Recognition of an RCK C-terminal domain-containing protein by an antibody Fv

The target is an RCK C-terminal domain-containing protein from Actinomycetota, and the sequence used here may be a single domain of it. Its binding site is mostly helical and rich in arginine, with acidic and nonpolar side chains in between.

Target sequence: MADDGDDAHRELRRVVDRLRSMPLTRLGLHAVAARVLAQDLADRGADLAGHQRYVVPDVGDAAVGDQVAVTGRDLLVLTGPGDTQWLAGRLRDFRLDL

Starting antibody, heavy and light variable domains: VH: QVQLQESGPGLVKPSETLSLTCTVSGGSIDLEDYHWGWIRQPPGKGLEWIGSIFDIESINYNPSLKSRVTISVDTSKNQFSLKMNSMTAADTAVYYCARADWKFDFDNPLQTNNYLAYWGQGTLVTVSS VL: QSALTQPPSVSGAPGQRVAISCTGSSANIGAGSAVHWYQQLPRTAPKLLIYGNSKRPSGVPDRFSGSQSGTSASLVITGLQPEDEADYFCQSYERNTRITVFGTGTKVTVL

Residues are numbered sequentially along each chain, without an antibody numbering scheme. The site comprises target H9 to S21, a short turn at M22 and P23, the nearby L24 and R26, and a second helical surface from A62 to V77.

All structures are models, and computation, not experiment, decides whether a mutation strengthens binding, weakens it or leaves it alone. Each step is compared with the parent sequence, meaning the best design up to that point.

1. Heavy S58N changes a CDR-H2 serine that hydrogen bonds to target R26. Predicted binding is essentially unchanged. The asparagine keeps that bond and also rests against target P23, while heavy D55 loses its salt bridge to R26. The two differences may offset each other, and the serine stays.

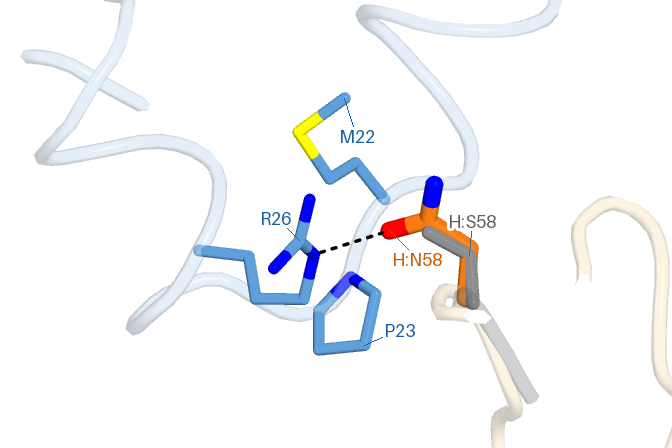
Heavy S58N near target M22, P23 and R26, with the old side chain in gray, the new one in orange and target residues in blue. Dashes in these pictures mark polar contacts in a single prediction; the description keeps to bonds found in a majority of the models.

2. Light R98L replaces a CDR-L3 arginine that hydrogen bonds to the backbone of target L19, R20 and M22 and lies against R20, S21 and L24. The prediction shows neither gain nor loss, so the mutation is not kept. Leucine contacts only target S21 and P23, and light Y93 and heavy F54 each lose a contact. The arginine's many bonds evidently bring little net advantage over leucine.

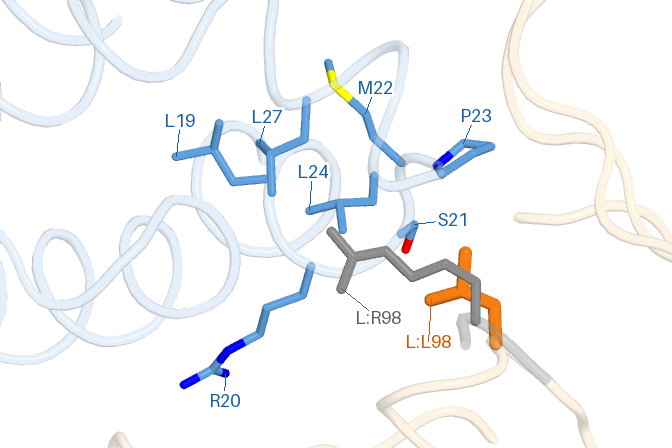
Light R98L beside the target segment from L19 to L24.

3. Heavy F54E alters a CDR-H2 phenylalanine that sits against target R18, S21 and M22. A large predicted loss follows, and the mutation is discarded. Glutamate only grazes S21, and heavy L31, H35 and D55 lose contacts with target R18, D17 and R26, respectively. Although an acid might seem suited to an arginine-rich site, this position probably needs a broad nonpolar face that also steadies its neighbors.

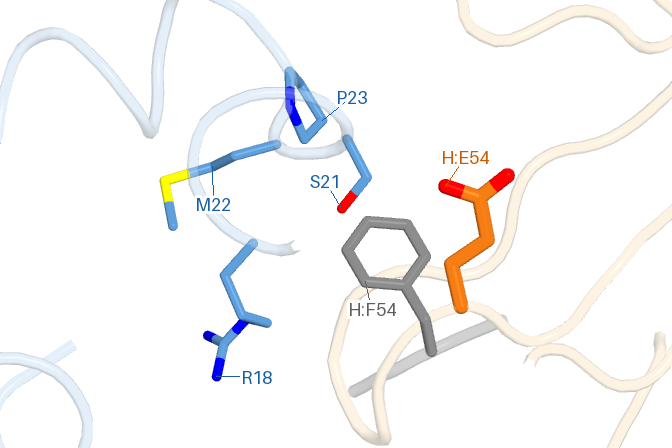
Heavy F54E with target R18, S21, M22 and P23.

4. Heavy N60T exchanges a CDR-H2 asparagine that hydrogen bonds to the backbone of target S21. Predicted binding holds level. Threonine gives up the bond and leans on target P23 instead, apparently an even trade. The parent sequence retains asparagine.

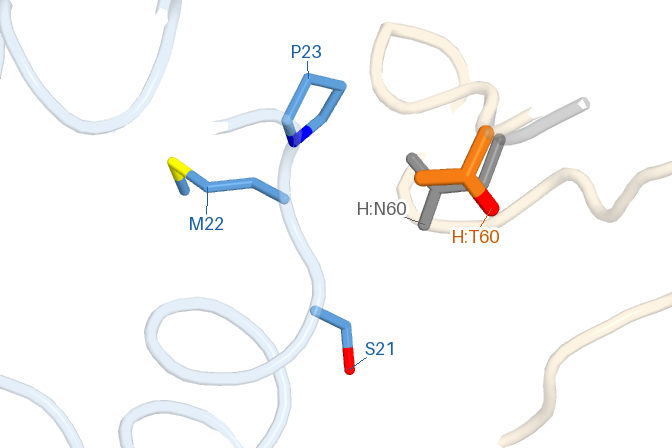
Heavy N60T next to target S21, M22 and P23.

5. Heavy F106E affects a CDR-H3 phenylalanine that contacts target H9, L12, R73 and L76 and bonds to R73 through its backbone. There is no appreciable predicted change, and phenylalanine remains. Glutamate preserves the backbone bond, stays against H9 and adds a hydrogen bond to it. That polar interaction may compensate for the lost contact with the leucines.

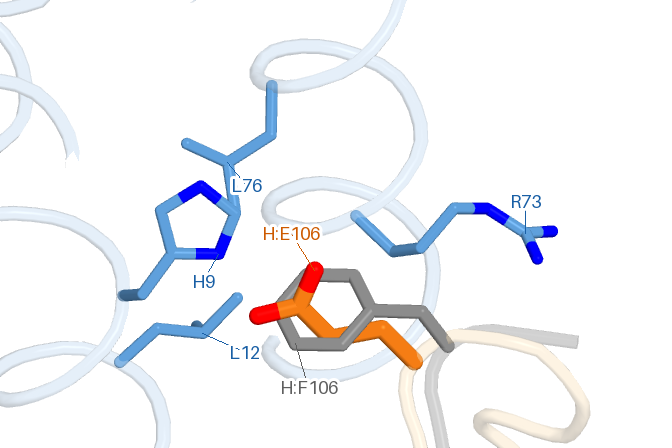
Heavy F106E among target H9, L12, R73 and L76.

6. Heavy L110T shortens a CDR-H3 leucine lying against target D66 and V70. The variant is predicted to bind about as well as the parent sequence and is set aside. Threonine still reaches D66 but not V70, which suggests that the valine contact contributes little from this position.

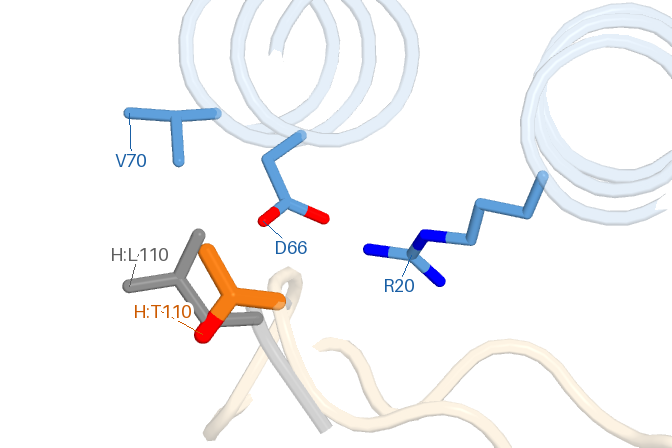
Heavy L110T with target R20, D66 and V70.

7. Heavy L110Y puts an aromatic ring in place of the same leucine, the neighbor of target D66 and V70. Predicted binding is again much the same. Tyrosine keeps the D66 contact, loses V70 and makes a backbone hydrogen bond to target R20, while heavy L31 loses its bond to target R18. The position appears tolerant of both smaller and larger side chains, and leucine stays.

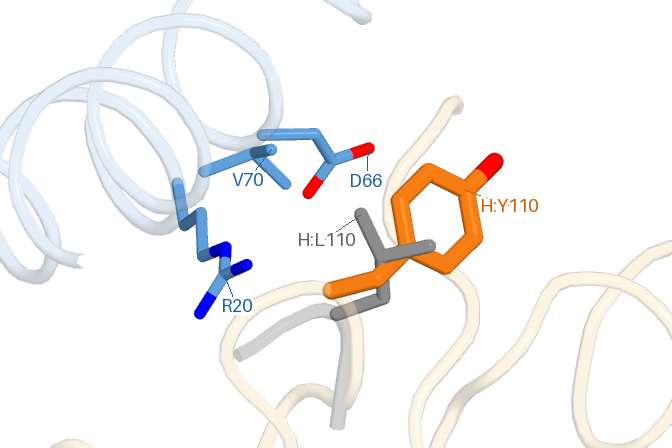
Heavy L110Y alongside target R20, D66 and V70.

8. Heavy T112H changes a CDR-H3 threonine that rests on target R20. The predicted effect is neutral, so the parent sequence stands. Histidine rests on the same arginine, and its larger ring finds no additional partner.

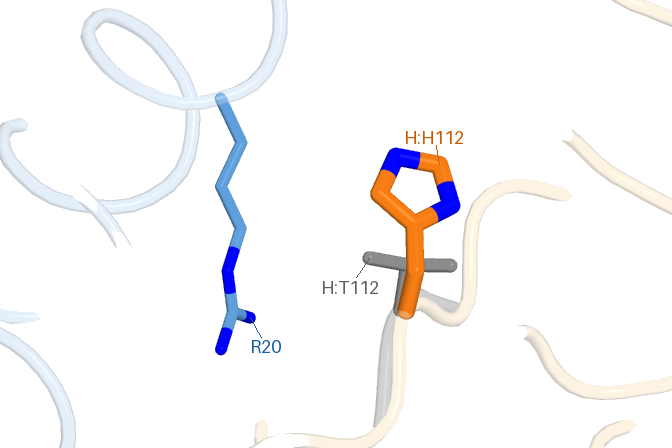
Heavy T112H beside target R20.

9. Heavy W102P replaces a CDR-H3 tryptophan that lies against target R13 and D17. The result is a predicted gain, and the mutation enters the parent sequence. Proline contacts only D17, so the contacts do not explain the improvement. Its ring restricts the backbone and may favor the loop's bound shape, or removing the bulky indole may let the loop settle closer.

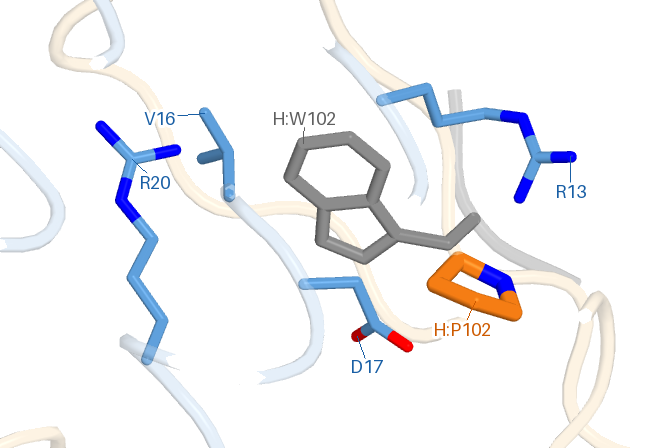
Heavy W102P with target R13, V16, D17 and R20.

10. Heavy P109W exchanges a CDR-H3 proline that contacts target A69, V70 and R73 and bonds through its backbone to target R20. Predicted binding is far weaker, and proline is retained. Tryptophan keeps all of these partners, but heavy F104 loses its contact with target R73 and heavy L110 its contact with V70. The large ring probably pushes its neighbors away from the helix, and the loop may also miss proline's rigidity.

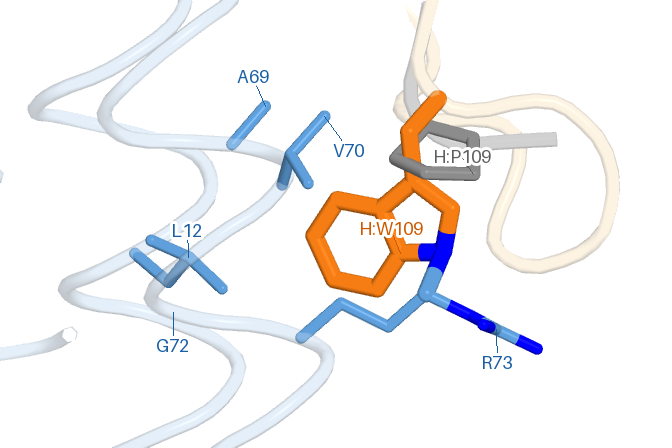
Heavy P109W near target A69, V70, G72 and R73.

11. Light Y93I alters a CDR-L3 tyrosine that hydrogen bonds to the backbone of target R20. Predicted binding is preserved but not improved, so tyrosine stays. Isoleucine makes no consistent contact with the target, implying that this hydrogen bond is dispensable in the current parent sequence.

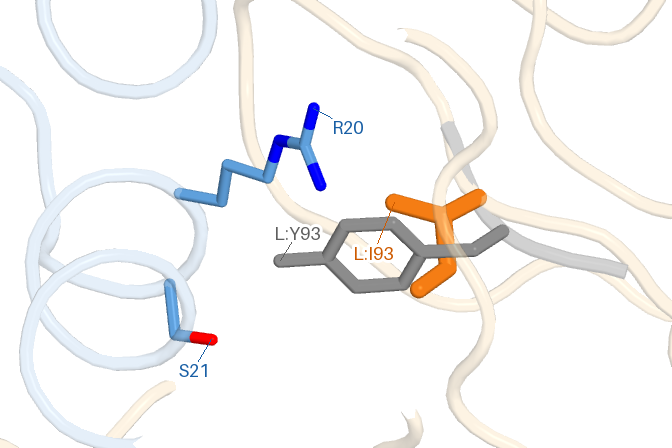
Light Y93I with target R20 and S21.

12. Heavy D33Q neutralizes a CDR-H1 aspartate that forms salt bridges with target R13 and R14. The predicted loss is large, and the mutation is dropped. Glutamine finds no lasting partner, heavy E32 no longer lies against R14, and heavy H35 shifts from target D17 to S21. A negative charge between the two arginines likely holds this whole loop in register.

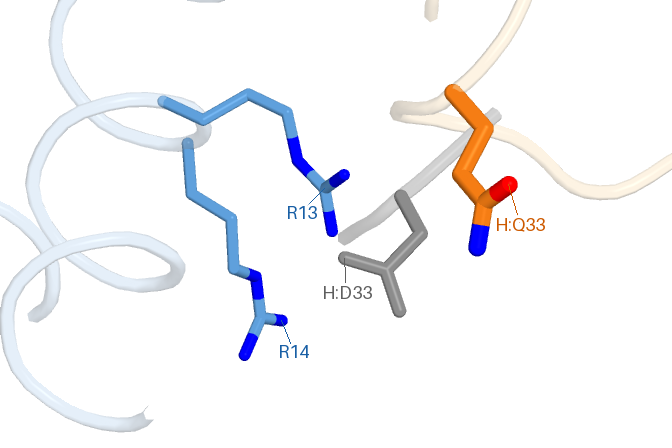
Heavy D33Q facing target R13 and R14.

13. Light R95Y replaces a CDR-L3 arginine that forms a salt bridge with target D66 but lies close to the like charge of target R20. Predicted binding comes out about even. Tyrosine rests on R20 and hydrogen bonds to D66 and to the backbone of target A62. These contacts, together with relief of the repulsion, plausibly balance the lost salt bridge. The parent sequence keeps arginine.

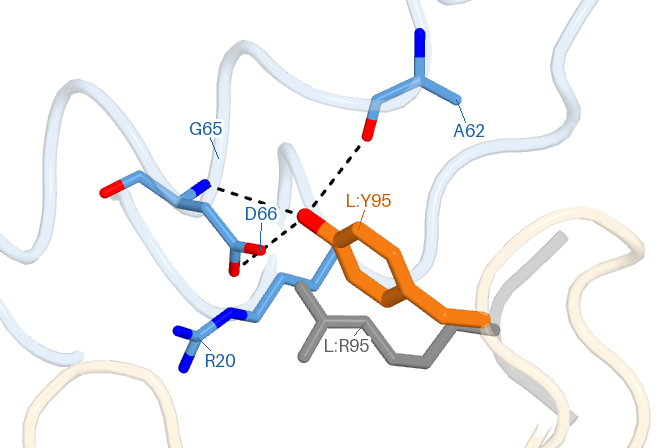
Light R95Y with target R20, A62 and D66.

14. Heavy F104H changes a CDR-H3 phenylalanine that now contacts target L12, R13, V16, A69 and R73. Predicted binding is weaker, so phenylalanine remains. Histidine keeps R13, V16 and A69 but loses L12 and R73. The smaller, more polar ring is probably a poorer fit for this largely nonpolar patch between two helices.

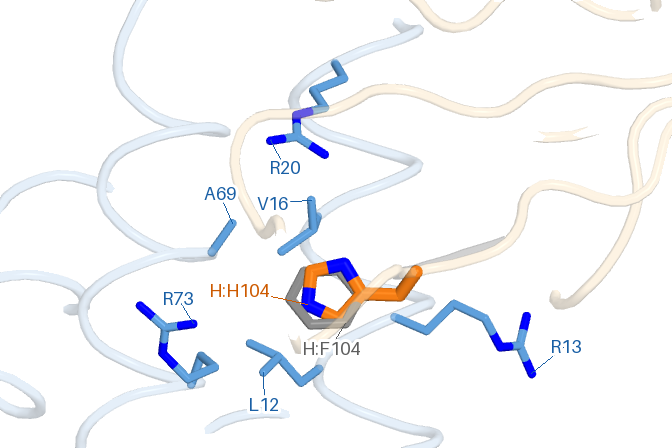
Heavy F104H among target L12, R13, V16, A69 and R73.

15. Light R98T shortens the arginine that bonds to the backbone of target L19, R20 and M22 and lies against R20 and S21. Predicted binding is stronger, and the mutation joins heavy W102P in the parent sequence. Threonine only brushes target S21, M22 and P23, but light R95 leaves its salt bridge with target D66 and bonds to the backbone of L19 and R20. Heavy D33 also gains a backbone bond to target R13, while heavy F54 loses M22. A small side chain seems to make room for light R95 at the end of the helix, a move not seen with the bulkier leucine in an earlier parent sequence.

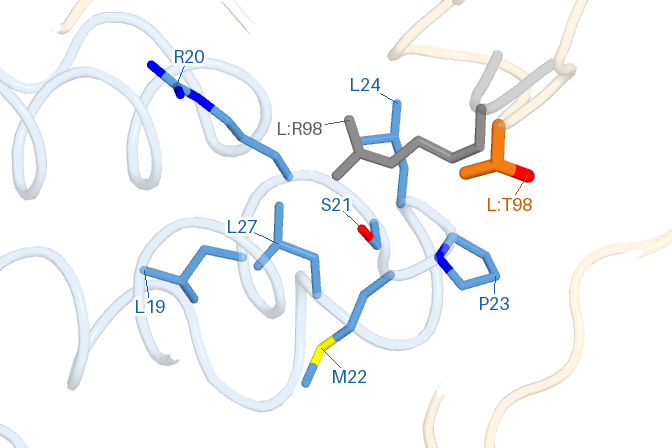
Light R98T beside target L19 to L24 and L27.

16. Heavy S58I places a branched nonpolar side chain where serine hydrogen bonds to target R26. This brings a predicted gain, and the mutation is carried forward. Isoleucine lies against target R18 and S21. Heavy F54 moves from S21 toward target D17, heavy P102 reaches target R13, and heavy K103 gains a backbone bond to D17, while heavy D33 and H35 each give up a contact. Nonpolar contact with the helix may offer more than the R26 bond made by serine or asparagine, although the wider rearrangement could also contribute.

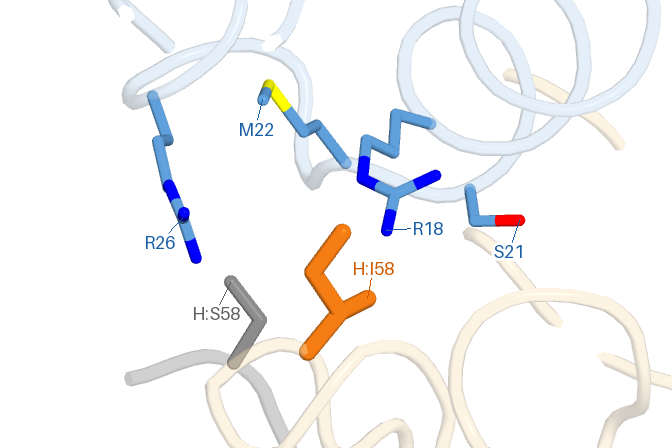
Heavy S58I with target R18, S21, M22 and R26.

17. Light R95Y is applied to the present parent sequence, in which the arginine bonds to the backbone of target L19 and M22 and rests on R20. Predicted binding falls sharply, and the mutation is not adopted. Tyrosine retains only the R20 contact, and heavy H35, K103 and D107 lose interactions with target D17, R20 and R73, respectively, though heavy F54 regains S21. The contrast with step 13 probably reflects the arginine's new role: it has taken over backbone bonds from light R98, and tyrosine does not replace them.

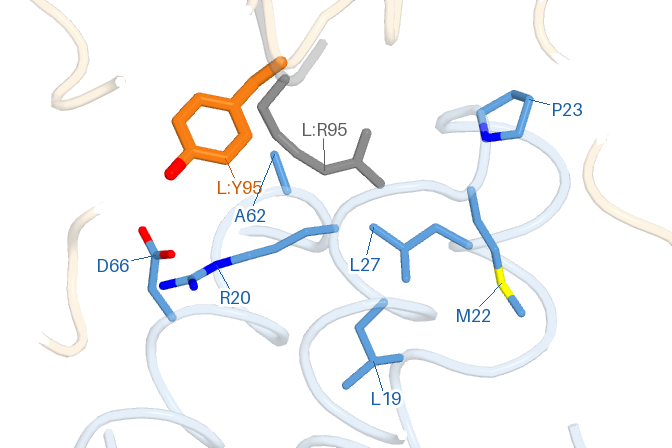
Light R95Y with target L19, R20, M22, A62 and D66.

The best design carries heavy W102P, heavy S58I and light R98T. Its predicted binding is much stronger than that of the starting antibody, and its interface is modelled with confidence.

Final sequence: VH: QVQLQESGPGLVKPSETLSLTCTVSGGSIDLEDYHWGWIRQPPGKGLEWIGSIFDIEIINYNPSLKSRVTISVDTSKNQFSLKMNSMTAADTAVYYCARADPKFDFDNPLQTNNYLAYWGQGTLVTVSS VL: QSALTQPPSVSGAPGQRVAISCTGSSANIGAGSAVHWYQQLPRTAPKLLIYGNSKRPSGVPDRFSGSQSGTSASLVITGLQPEDEADYFCQSYERNTTITVFGTGTKVTVL

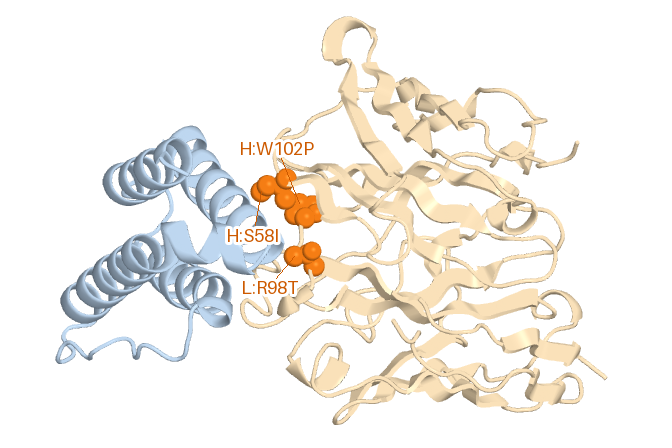
The final complex, with the target in pale blue, the antibody in pale orange and the side chains that differ from the start as orange spheres.

Against this target, the predictions favor an acid at heavy 33 to pair with target R13 and R14, and nonpolar side chains along the same helix: phenylalanine at heavy 54 and isoleucine at heavy 58, both against target R18. In CDR-H3 they favor phenylalanine at heavy 104, between target L12, V16 and A69, and compact prolines at heavy 102 and 109. In CDR-L3 they favor one arginine bonded to the target backbone around L19 and M22, best supplied by light 95 with a small threonine at light 98. Heavy 60, 106, 110 and 112 and light 93 tolerate the substitutions tried, at least in the parent sequences tested.

The predictions disfavor removing the charge at heavy 33, putting an acid at heavy 54 or a polar ring at heavy 104, and crowding heavy 109. They also disfavor replacing light R95 once light R98 is gone, so a mutation that is neutral in one parent sequence needs reassessing after its neighbors change.